Designing a nanobody against rice protein Os11g0668650

The target is the Os11g0668650 protein of rice (Oryza sativa subsp. japonica), possibly just one domain of it. Its site combines a helix near the end of the chain with neighboring loops. Every structure and binding effect described here is computed, and none is measured.

Target sequence: MASDDYRLQFTSNLESPLFTGCQIKLEVRMINSDGNVIKSGPLSSAKIELLVLRDDFACDVVGNCTTEQLDEKEVKTRDGHISVLKGVVARRLVEGTCSFPGIQFREGSLRRTFTIAARVNRNEATGGHRVQEAFMGPVVVQTNRNKRKFFEKFYDY

Starting nanobody sequence: QVQLQESGGGLVQPGGSLTLSCAASGYTDSIYVMGWFRQAPGKENEGVAAINLRRGSTTYADSVKGRFTISRDNAKDTVYLRMNSLKPEDTAIYYCASDVVDKELGIIRDYWGQGTQVTVSS

In silico complex, binder last:
Amino acid sequence: MASDDYRLQFTSNLESPLFTGCQIKLEVRMINSDGNVIKSGPLSSAKIELLVLRDDFACDVVGNCTTEQLDEKEVKTRDGHISVLKGVVARRLVEGTCSFPGIQFREGSLRRTFTIAARVNRNEATGGHRVQEAFMGPVVVQTNRNKRKFFEKFYDY
Amino acid sequence: QVQLQESGGGLVQPGGSLTLSCAASGYTDSIYVMGWFRQAPGKENEGVAAINLRRGSTTYADSVKGRFTISRDNAKDTVYLRMNSLKPEDTAIYYCASDVVDKELGIIRDYWGQGTQVTVSS
Repeated sequence: MASDDYRLQFTSNLESPLFTGCQIKLEVRMINSDGNVIKSGPLSSAKIELLVLRDDFACDVVGNCTTEQLDEKEVKTRDGHISVLKGVVARRLVEGTCSFPGIQFREGSLRRTFTIAARVNRNEATGGHRVQEAFMGPVVVQTNRNKRKFFEKFYDY
Repeated sequence: QVQLQESGGGLVQPGGSLTLSCAASGYTDSIYVMGWFRQAPGKENEGVAAINLRRGSTTYADSVKGRFTISRDNAKDTVYLRMNSLKPEDTAIYYCASDVVDKELGIIRDYWGQGTQVTVSS
């Protein structure tokens, strides 16, 4: 039996660019190796968390990312303990699907990109199953468009 | 958090002068750029003047070049907009705005003041 029988999937991609302070809705589902949403069993109600990764993140196509690798590449805020995402970023699946309906970026990506990831919460029992993470991106996250245009030439630091 | 507070708006006759100020407080060491934007009734918000707080370089909208001067107080996190030769078309709400940049973290956040009214009577 393959260790990657299950995976998370975002149901749609977001159109780049995104903007700070604007609400977005994300939807994640748990699917099996046949591509079907899991409607029953412990994983169908697993707790899912969102995180945002830097653009120097690399994970191969087969999803060989460790929890430590993801944590190392998470975008940090100035306070160090506040997520770059505002809103409820951890929720339980209901019959294999959950929505995150009031998510906002607190920070823009500064001429770079972010990747949004979803993973099973590290404290969640998975019954020994590997659940492959989901990724959405890359996305550009911008501040106010008119202000950014007027200030942009100063960003050569 | 950064907070921006404008002052100095008011009513002035055409050809007159005003100086606006914008005081920044909070995490001001991270402010990279400060500037002024304005919005007249029925018009889009437009940039007026900006100053890079690290290098001192400035930029101006074409409509205000030669009439407006942006400057900074080196000892304070305050920028000024000196407006000379004011015209009725300069009538607008003027907003102070800033970008806070952290290159190490690869993040940026914008901040806006609440605006101050400038009215040039014709």

Numbering runs sequentially along each chain, without an antibody scheme. At the start, the binder's CDR1, CDR2 and framework meet the target helix around K147, F150, F151 and F154, while CDR3 also reaches target loop residues such as T77, E107 and L110. Each step swaps binder residues in the current lead, the best design so far.

1. Should I expect V33I and I107L to leave binding intact or change it, given that V33 rests on target F151, F154 and Y155, and I107 on target T77 and E107? Change it, for the better, the prediction says, and this becomes the current lead. I33 keeps the same aromatic partners, while L107 meets target V75, E107 and F114. Either a fuller fit against the rings or leucine's reach toward a hydrophobic patch could be responsible.

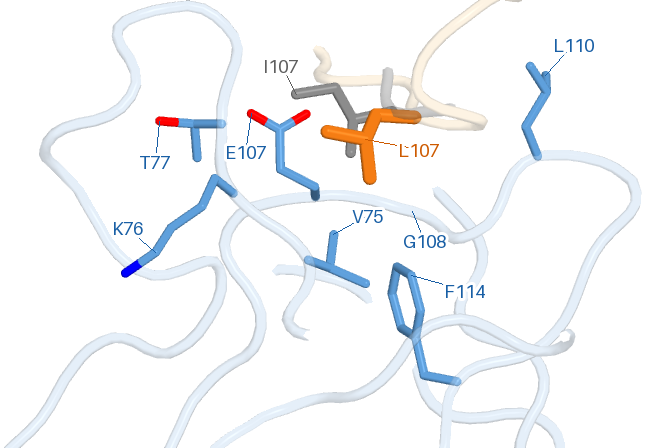
I107L near target V75, T77, E107 and F114, with the old side chain gray, the new one orange and target residues blue. Throughout, dashed lines are the polar contacts of just the one model drawn; some don't hold up in repeat predictions, and the text doesn't count them.

2. L105 lies against target R78, and D110 forms a salt bridge with target K147 and a hydrogen bond to the target's N144 backbone. Would L105R and D110F tighten or loosen the predicted grip? Loosen it, so the lead stays. R105 puts a positive charge beside target R78, and F110 touches target T143 and F151 but gives up the polar bonds. Both swaps plausibly suit this positively charged surface poorly.

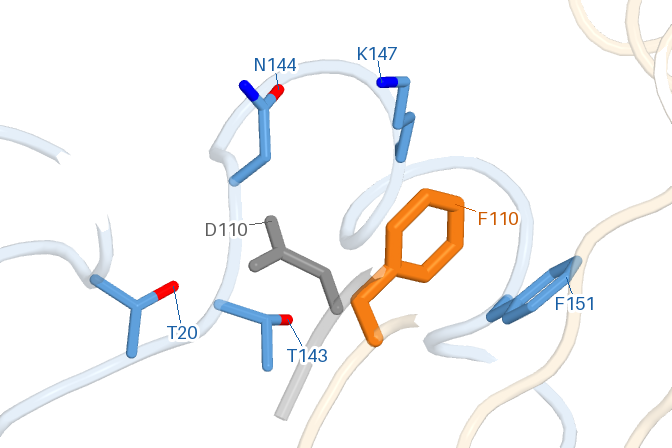
D110F among target T143, N144, K147 and F151.

3. How does binding shift, if at all, with Y27S and M34G, where Y27 has no lasting target contact and M34 only grazes target F151? The prediction shifts downward. Neither new residue gains a partner, and binder D110 loses its hydrogen bond to target N144. Direct contacts explain little here, though stripping away large side chains may leave CDR1 less well supported.

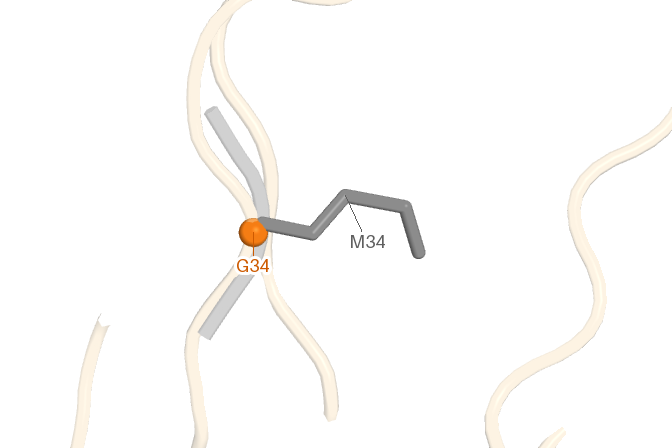
M34G, with no target residue close enough to draw.

4. S57 brushes target F154, E104 brushes target R78 and R112, L105 leans on target R78, and R109 pairs with target E107. Should I expect S57T, E104G, L105I and R109K to preserve binding or change it? Change it, much for the worse, with no reliable pose predicted. Three swaps look conservative, but added branching or a flexible glycine could reshape the loops. No single culprit can be named.

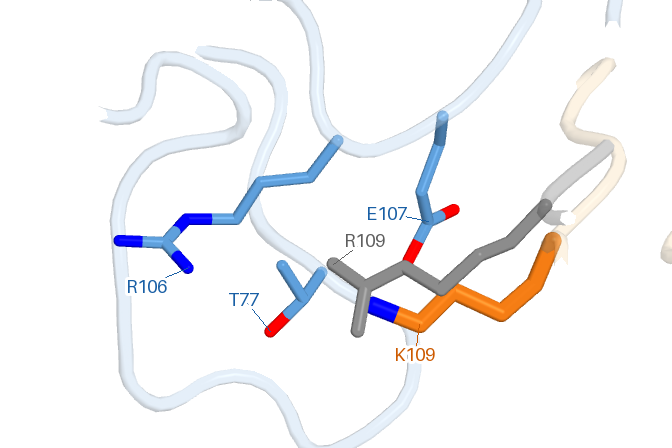
R109K near target T77, R106 and E107.

5. Would I33V, V101R, D102N and R109I tighten or loosen the grip? I33 sits on the target's aromatic cluster and V101 on target L110 and Y155, while D102 and R109 form salt bridges with target R78 and E107, respectively. The swaps loosen it sharply in the model, which cannot place the binder with confidence. Valine at 33 is compatible with the starting pose, so suspicion falls more on the lost charge pairs and an arginine in a hydrophobic spot.

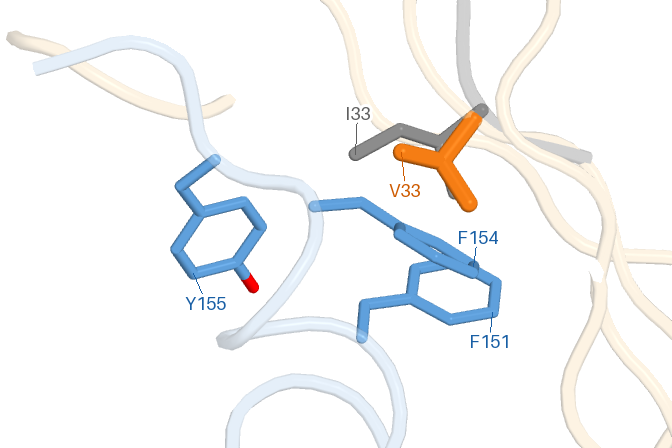
I33V laid onto the earlier design's pose, beside target F151, F154 and Y155.

6. Can you tell me how binding shifts with S30D alone, at a CDR1 position with no regular target contact? It is predicted to shift upward, and the swap joins the current lead. D30 has no steady partner either, and binder A97 slips off target K147, so contacts do not explain the gain. Longer-range attraction to nearby target R78 is one possibility.

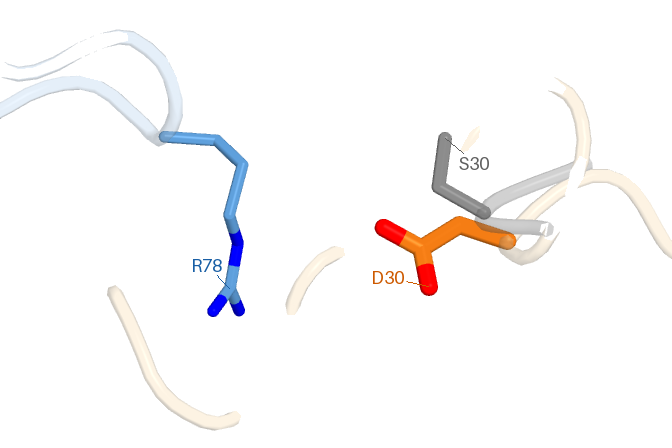
S30D with target R78.

7. Binder R54 only skims target D156, whereas D99 pairs with target K147, hydrogen-bonds to target Y155 and touches target F151. Do R54Y and D99G leave binding intact or change it? The computed change is greatly for the worse, and no dependable pose emerges. Glycine cannot supply the aspartate's bonds in the middle of the site, which makes D99G the likelier cause, though it is not tested alone.

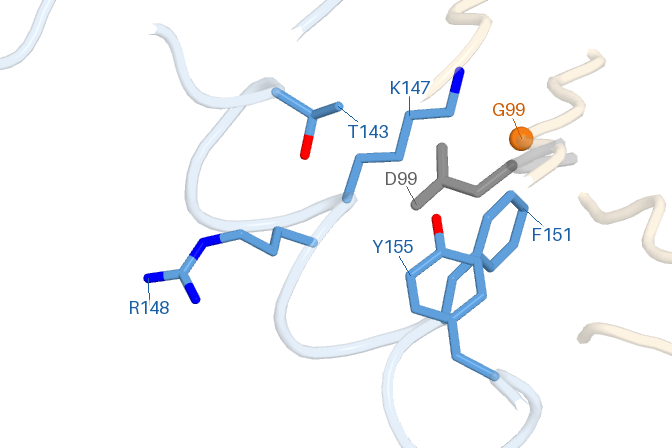
D99G among target T143, K147, F151 and Y155.

8. Would A50P and D110N tighten or loosen the grip, with A50 tucked against target F150, F151 and F154, and D110 against target T143 and K147? Loosen it severely, by prediction, leaving the binder's position uncertain. Proline may distort the strand facing the rings, and asparagine keeps aspartate's shape but lacks the charge that complements target K147.

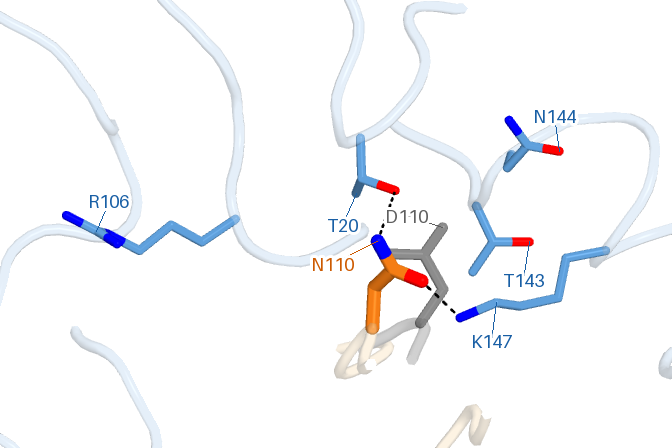
D110N near target T20, T143, N144 and K147.

9. L105 still touches target R78, and R109 still pairs with target E107. How does binding shift with L105I and R109L? The prediction drops steeply, without a trustworthy pose. Isoleucine branches closer to the backbone than leucine and may fit the loop badly, while L109 cannot form a salt bridge. Their separate effects are unknown.

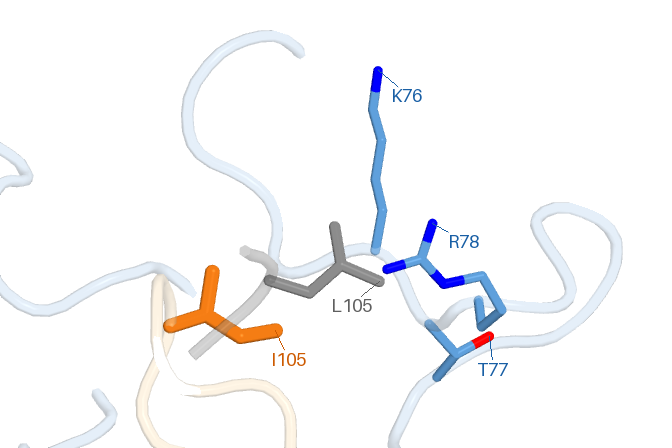
L105I laid onto the earlier design's pose, beside target K76, T77 and R78.

10. Should I expect N52G and K103G to affect binding, when N52 lies on target F154 and K103 on target Y157? Yes, the modelled binding is far worse. G52 only grazes target F154, and G103 only grazes target L110. Binder D30 gains a salt bridge to target R78, but this apparently cannot offset the lost packing and the extra flexibility of two glycines.

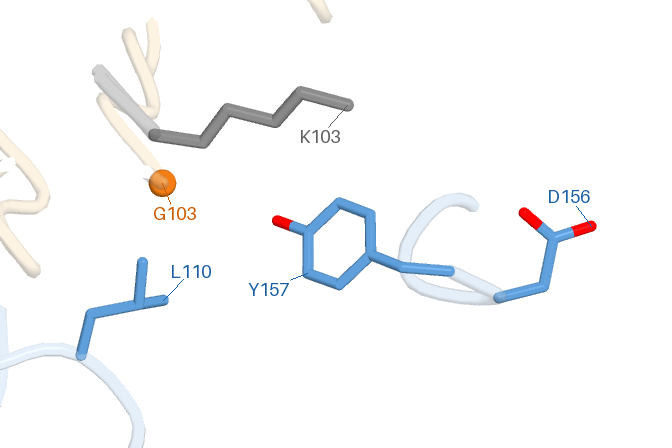
K103G near target L110, D156 and Y157.

11. N52 touches target F154, L53 has no steady partner, K103 touches target Y157, and R109 pairs with target E107. Would N52Q, L53V, K103E and R109Y tighten or loosen the grip? Tighten it, in the prediction, and all four enter the current lead. Q52 stays on target F154, V53 remains free, E103 forms a salt bridge with target R111, and Y109 lies against target E107. Binder Y27 and D30 both engage target R78. Shedding positive charge may suit this basic surface, and the old salt bridge at 109 looks dispensable, but no swap earns the credit alone.

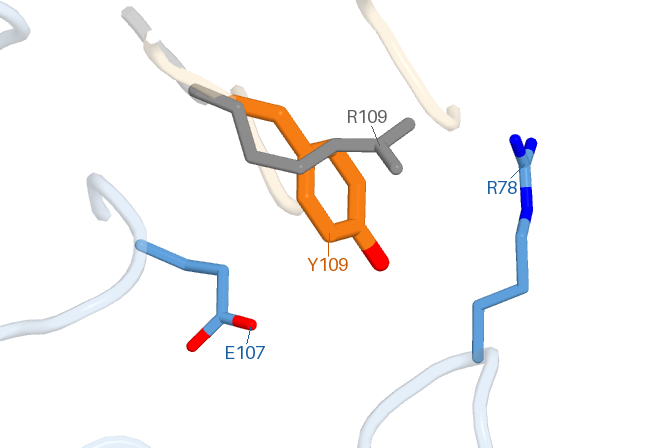
R109Y beside target R78 and E107.

12. How does binding shift with I33Y, D102L, D110V and Y111E? I33 sits on the target's aromatic cluster, D102 pairs with target R78, D110 bonds to target T20, N144 and K147, and Y111 brushes target K147. It shifts far downward in the model, with no credible pose. Hydrophobic residues cannot replace the aspartates' salt bridges, and tyrosine may crowd position 33.

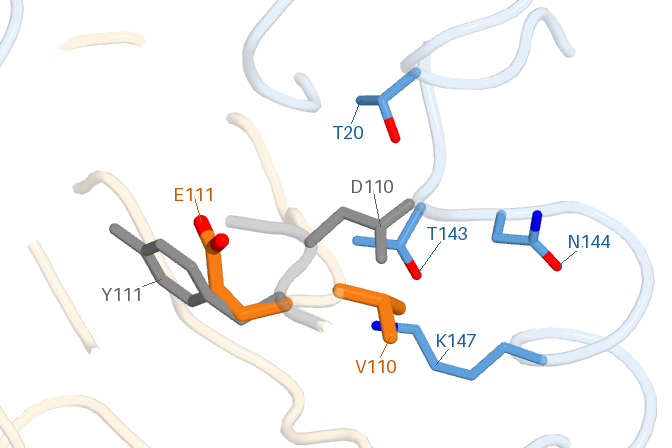
D110V and Y111E laid onto the earlier design's pose, near target T20, T143, N144 and K147.

13. Y27 now rests on target R78, and I33 on target F151, F154 and Y155. Will Y27E and I33W leave binding intact or change it? Change it, heavily for the worse, as computed. E27 hardly reaches target R78 despite its opposite charge. W33 adds contact with target K147 and a hydrogen bond to target Y155, but binder A50, S57 and T59 lose contacts along the helix. The bulky ring may be wedging CDR2 away.

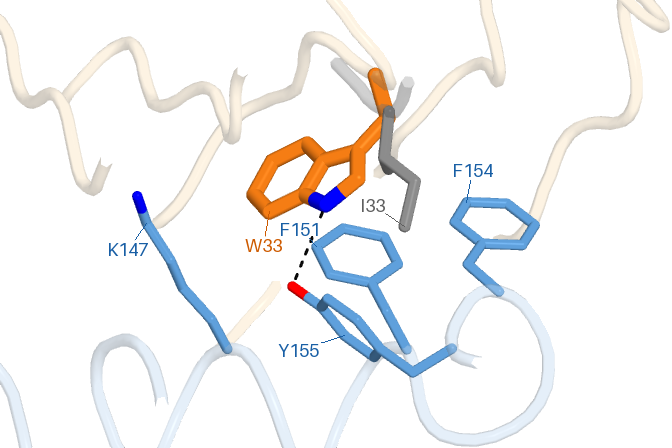
I33W among target K147, F151, F154 and Y155.

14. Would Q52E, S57T, L107I and Y109I tighten or loosen the grip, given that Q52 and S57 meet target F154, L107 meets target T77, E107 and F114, and Y109 meets target E107? The predicted grip loosens greatly, and the pose is unresolved. A charge beside the phenylalanine may be unwelcome, and isoleucine at 107 may give up the reach to target F114, but the causes cannot be separated.

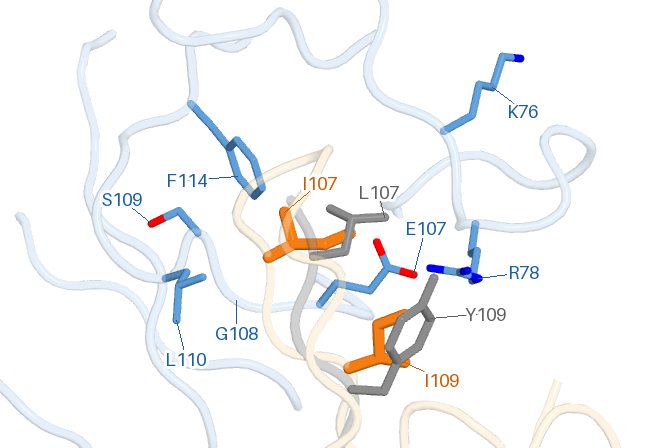
L107I and Y109I near target R78, E107, L110 and F114.

15. S57 touches target F154, and T59 lies along target F150, K153 and F154. Can you tell me how binding shifts with S57P and T59I? It is expected to fall a long way. I59 keeps the same neighbors, while P57 nearly loses target F154 and binder D102 packs less against target R78. These modest changes hardly explain so large a drop, though proline might bend CDR2 and isoleucine lacks threonine's hydroxyl.

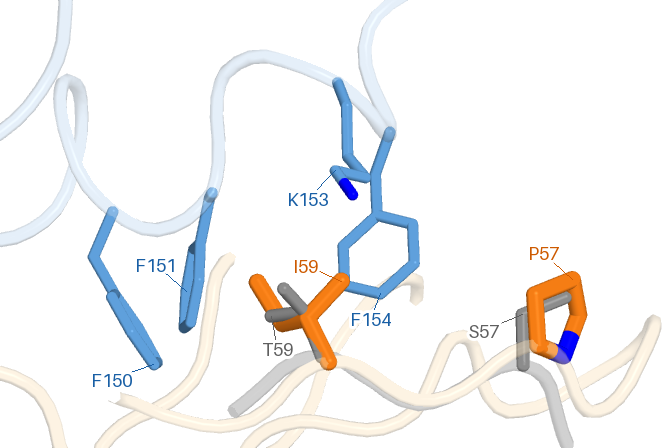
T59I and S57P beside target F150, K153 and F154.

16. Should I expect D29S and Y109I to alter binding, when D29 has no consistent partner and Y109 lies on target E107? Yes, the prediction is worse. S29 stays free and I109 touches target R78 and E107, while binder L105 leaves target T77 and binder W112 leaves target N144. Isoleucine at 109 therefore allows a pose, but losing the ring or the negative charge at 29 may cost more than the new contacts return.

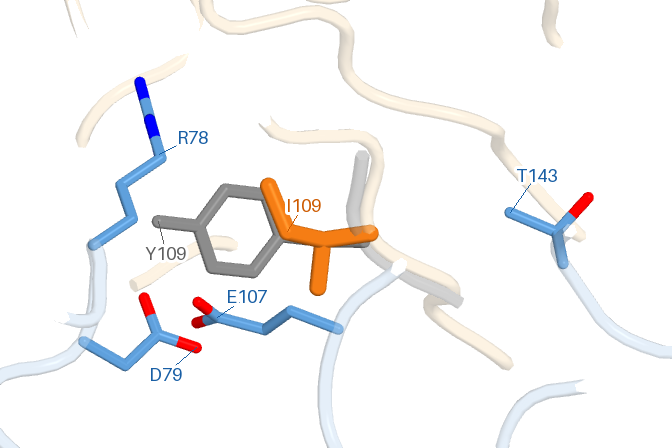
Y109I near target R78, D79, E107 and T143.

17. The backbone of G106 hydrogen-bonds to target R54, and L107 fits against target T77, E107 and F114. Would G106Y and L107F tighten or loosen the grip? Loosen it markedly, the model says. Y106 meets target R112 and loses the backbone bond, while F107 touches target R54, V75 and E107 but leaves target F114. Binder D99 also loses target T143, suggesting that the added bulk displaces CDR3.

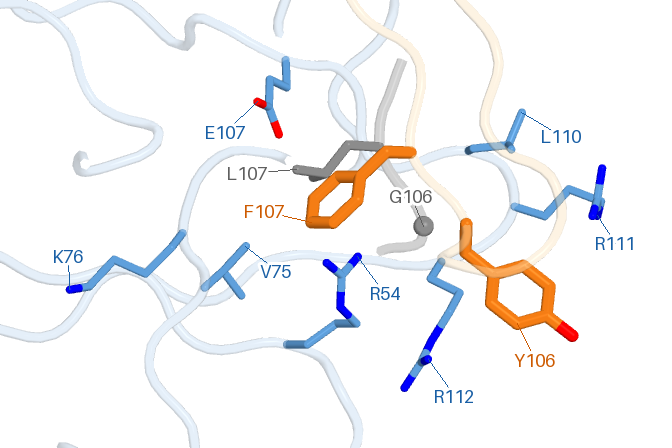
G106Y and L107F near target R54, V75, E107 and R112.

18. How does binding shift with I33R, T59L, S98H and D99E? I33 and T59 lie against the target helix, the S98 backbone bonds to target K147, and D99 bonds to target T143, K147 and Y155. Predicted binding shifts far downward. L59 and H98 keep their predecessors' contacts, but R33 loses target Y155 and E99 retains only packing on target F151. Glutamate seems too long for the aspartate's polar network, and arginine probably suits the aromatic cluster poorly.

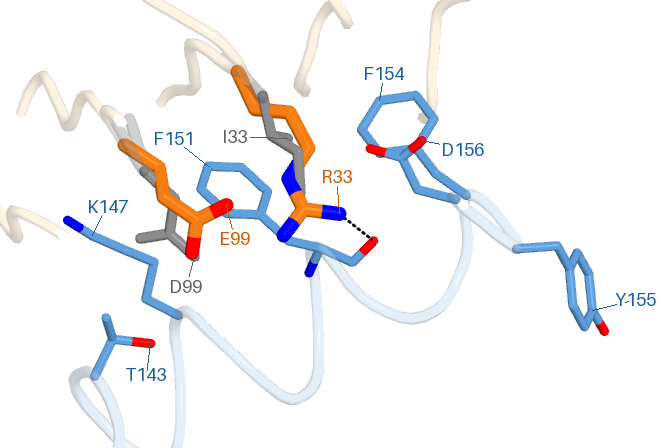
D99E and I33R among target T143, K147, F151, F154 and Y155.

The best design is the lead from step 11, carrying S30D, V33I, N52Q, L53V, K103E, I107L and R109Y. It is predicted to bind far better than the start, with a confidently modelled interface.

Final nanobody sequence: QVQLQESGGGLVQPGGSLTLSCAASGYTDDIYIMGWFRQAPGKENEGVAAIQVRRGSTTYADSVKGRFTISRDNAKDTVYLRMNSLKPEDTAIYYCASDVVDEELGLIYDYWGQGTQVTVSS

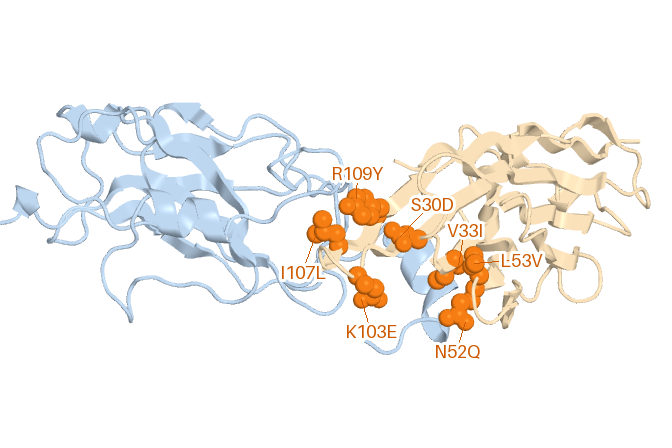
The final complex, with the target pale blue, the binder pale orange and side chains that differ from the start as orange spheres.

What does this target want from a binder? The predictions favor a close fit around its aromatic F150, F151, F154 and Y155: a medium hydrophobic residue such as isoleucine at binder position 33, supported by Y32, F37, a small A50 and the polar Q52, S57 and T59. They also favor acids facing its basic residues, with binder D99 and D110 at target K147, binder D30 and D102 at target R78, and binder E103 at target R111. Aspartate's short reach appears especially useful at 99.

Along the target's loops, the favored binder keeps leucines at 105 and 107, glycine at 106 and tyrosines at 27 and 109, with I108 bonded backbone to backbone with target G108. The predictions discourage removing the interface acids, adding positive charge near target R78, putting bulky residues at 33, 106 or 107, and introducing proline or glycine at contact positions. Only S30D is tested alone, so these preferences are largely inferred from combined swaps.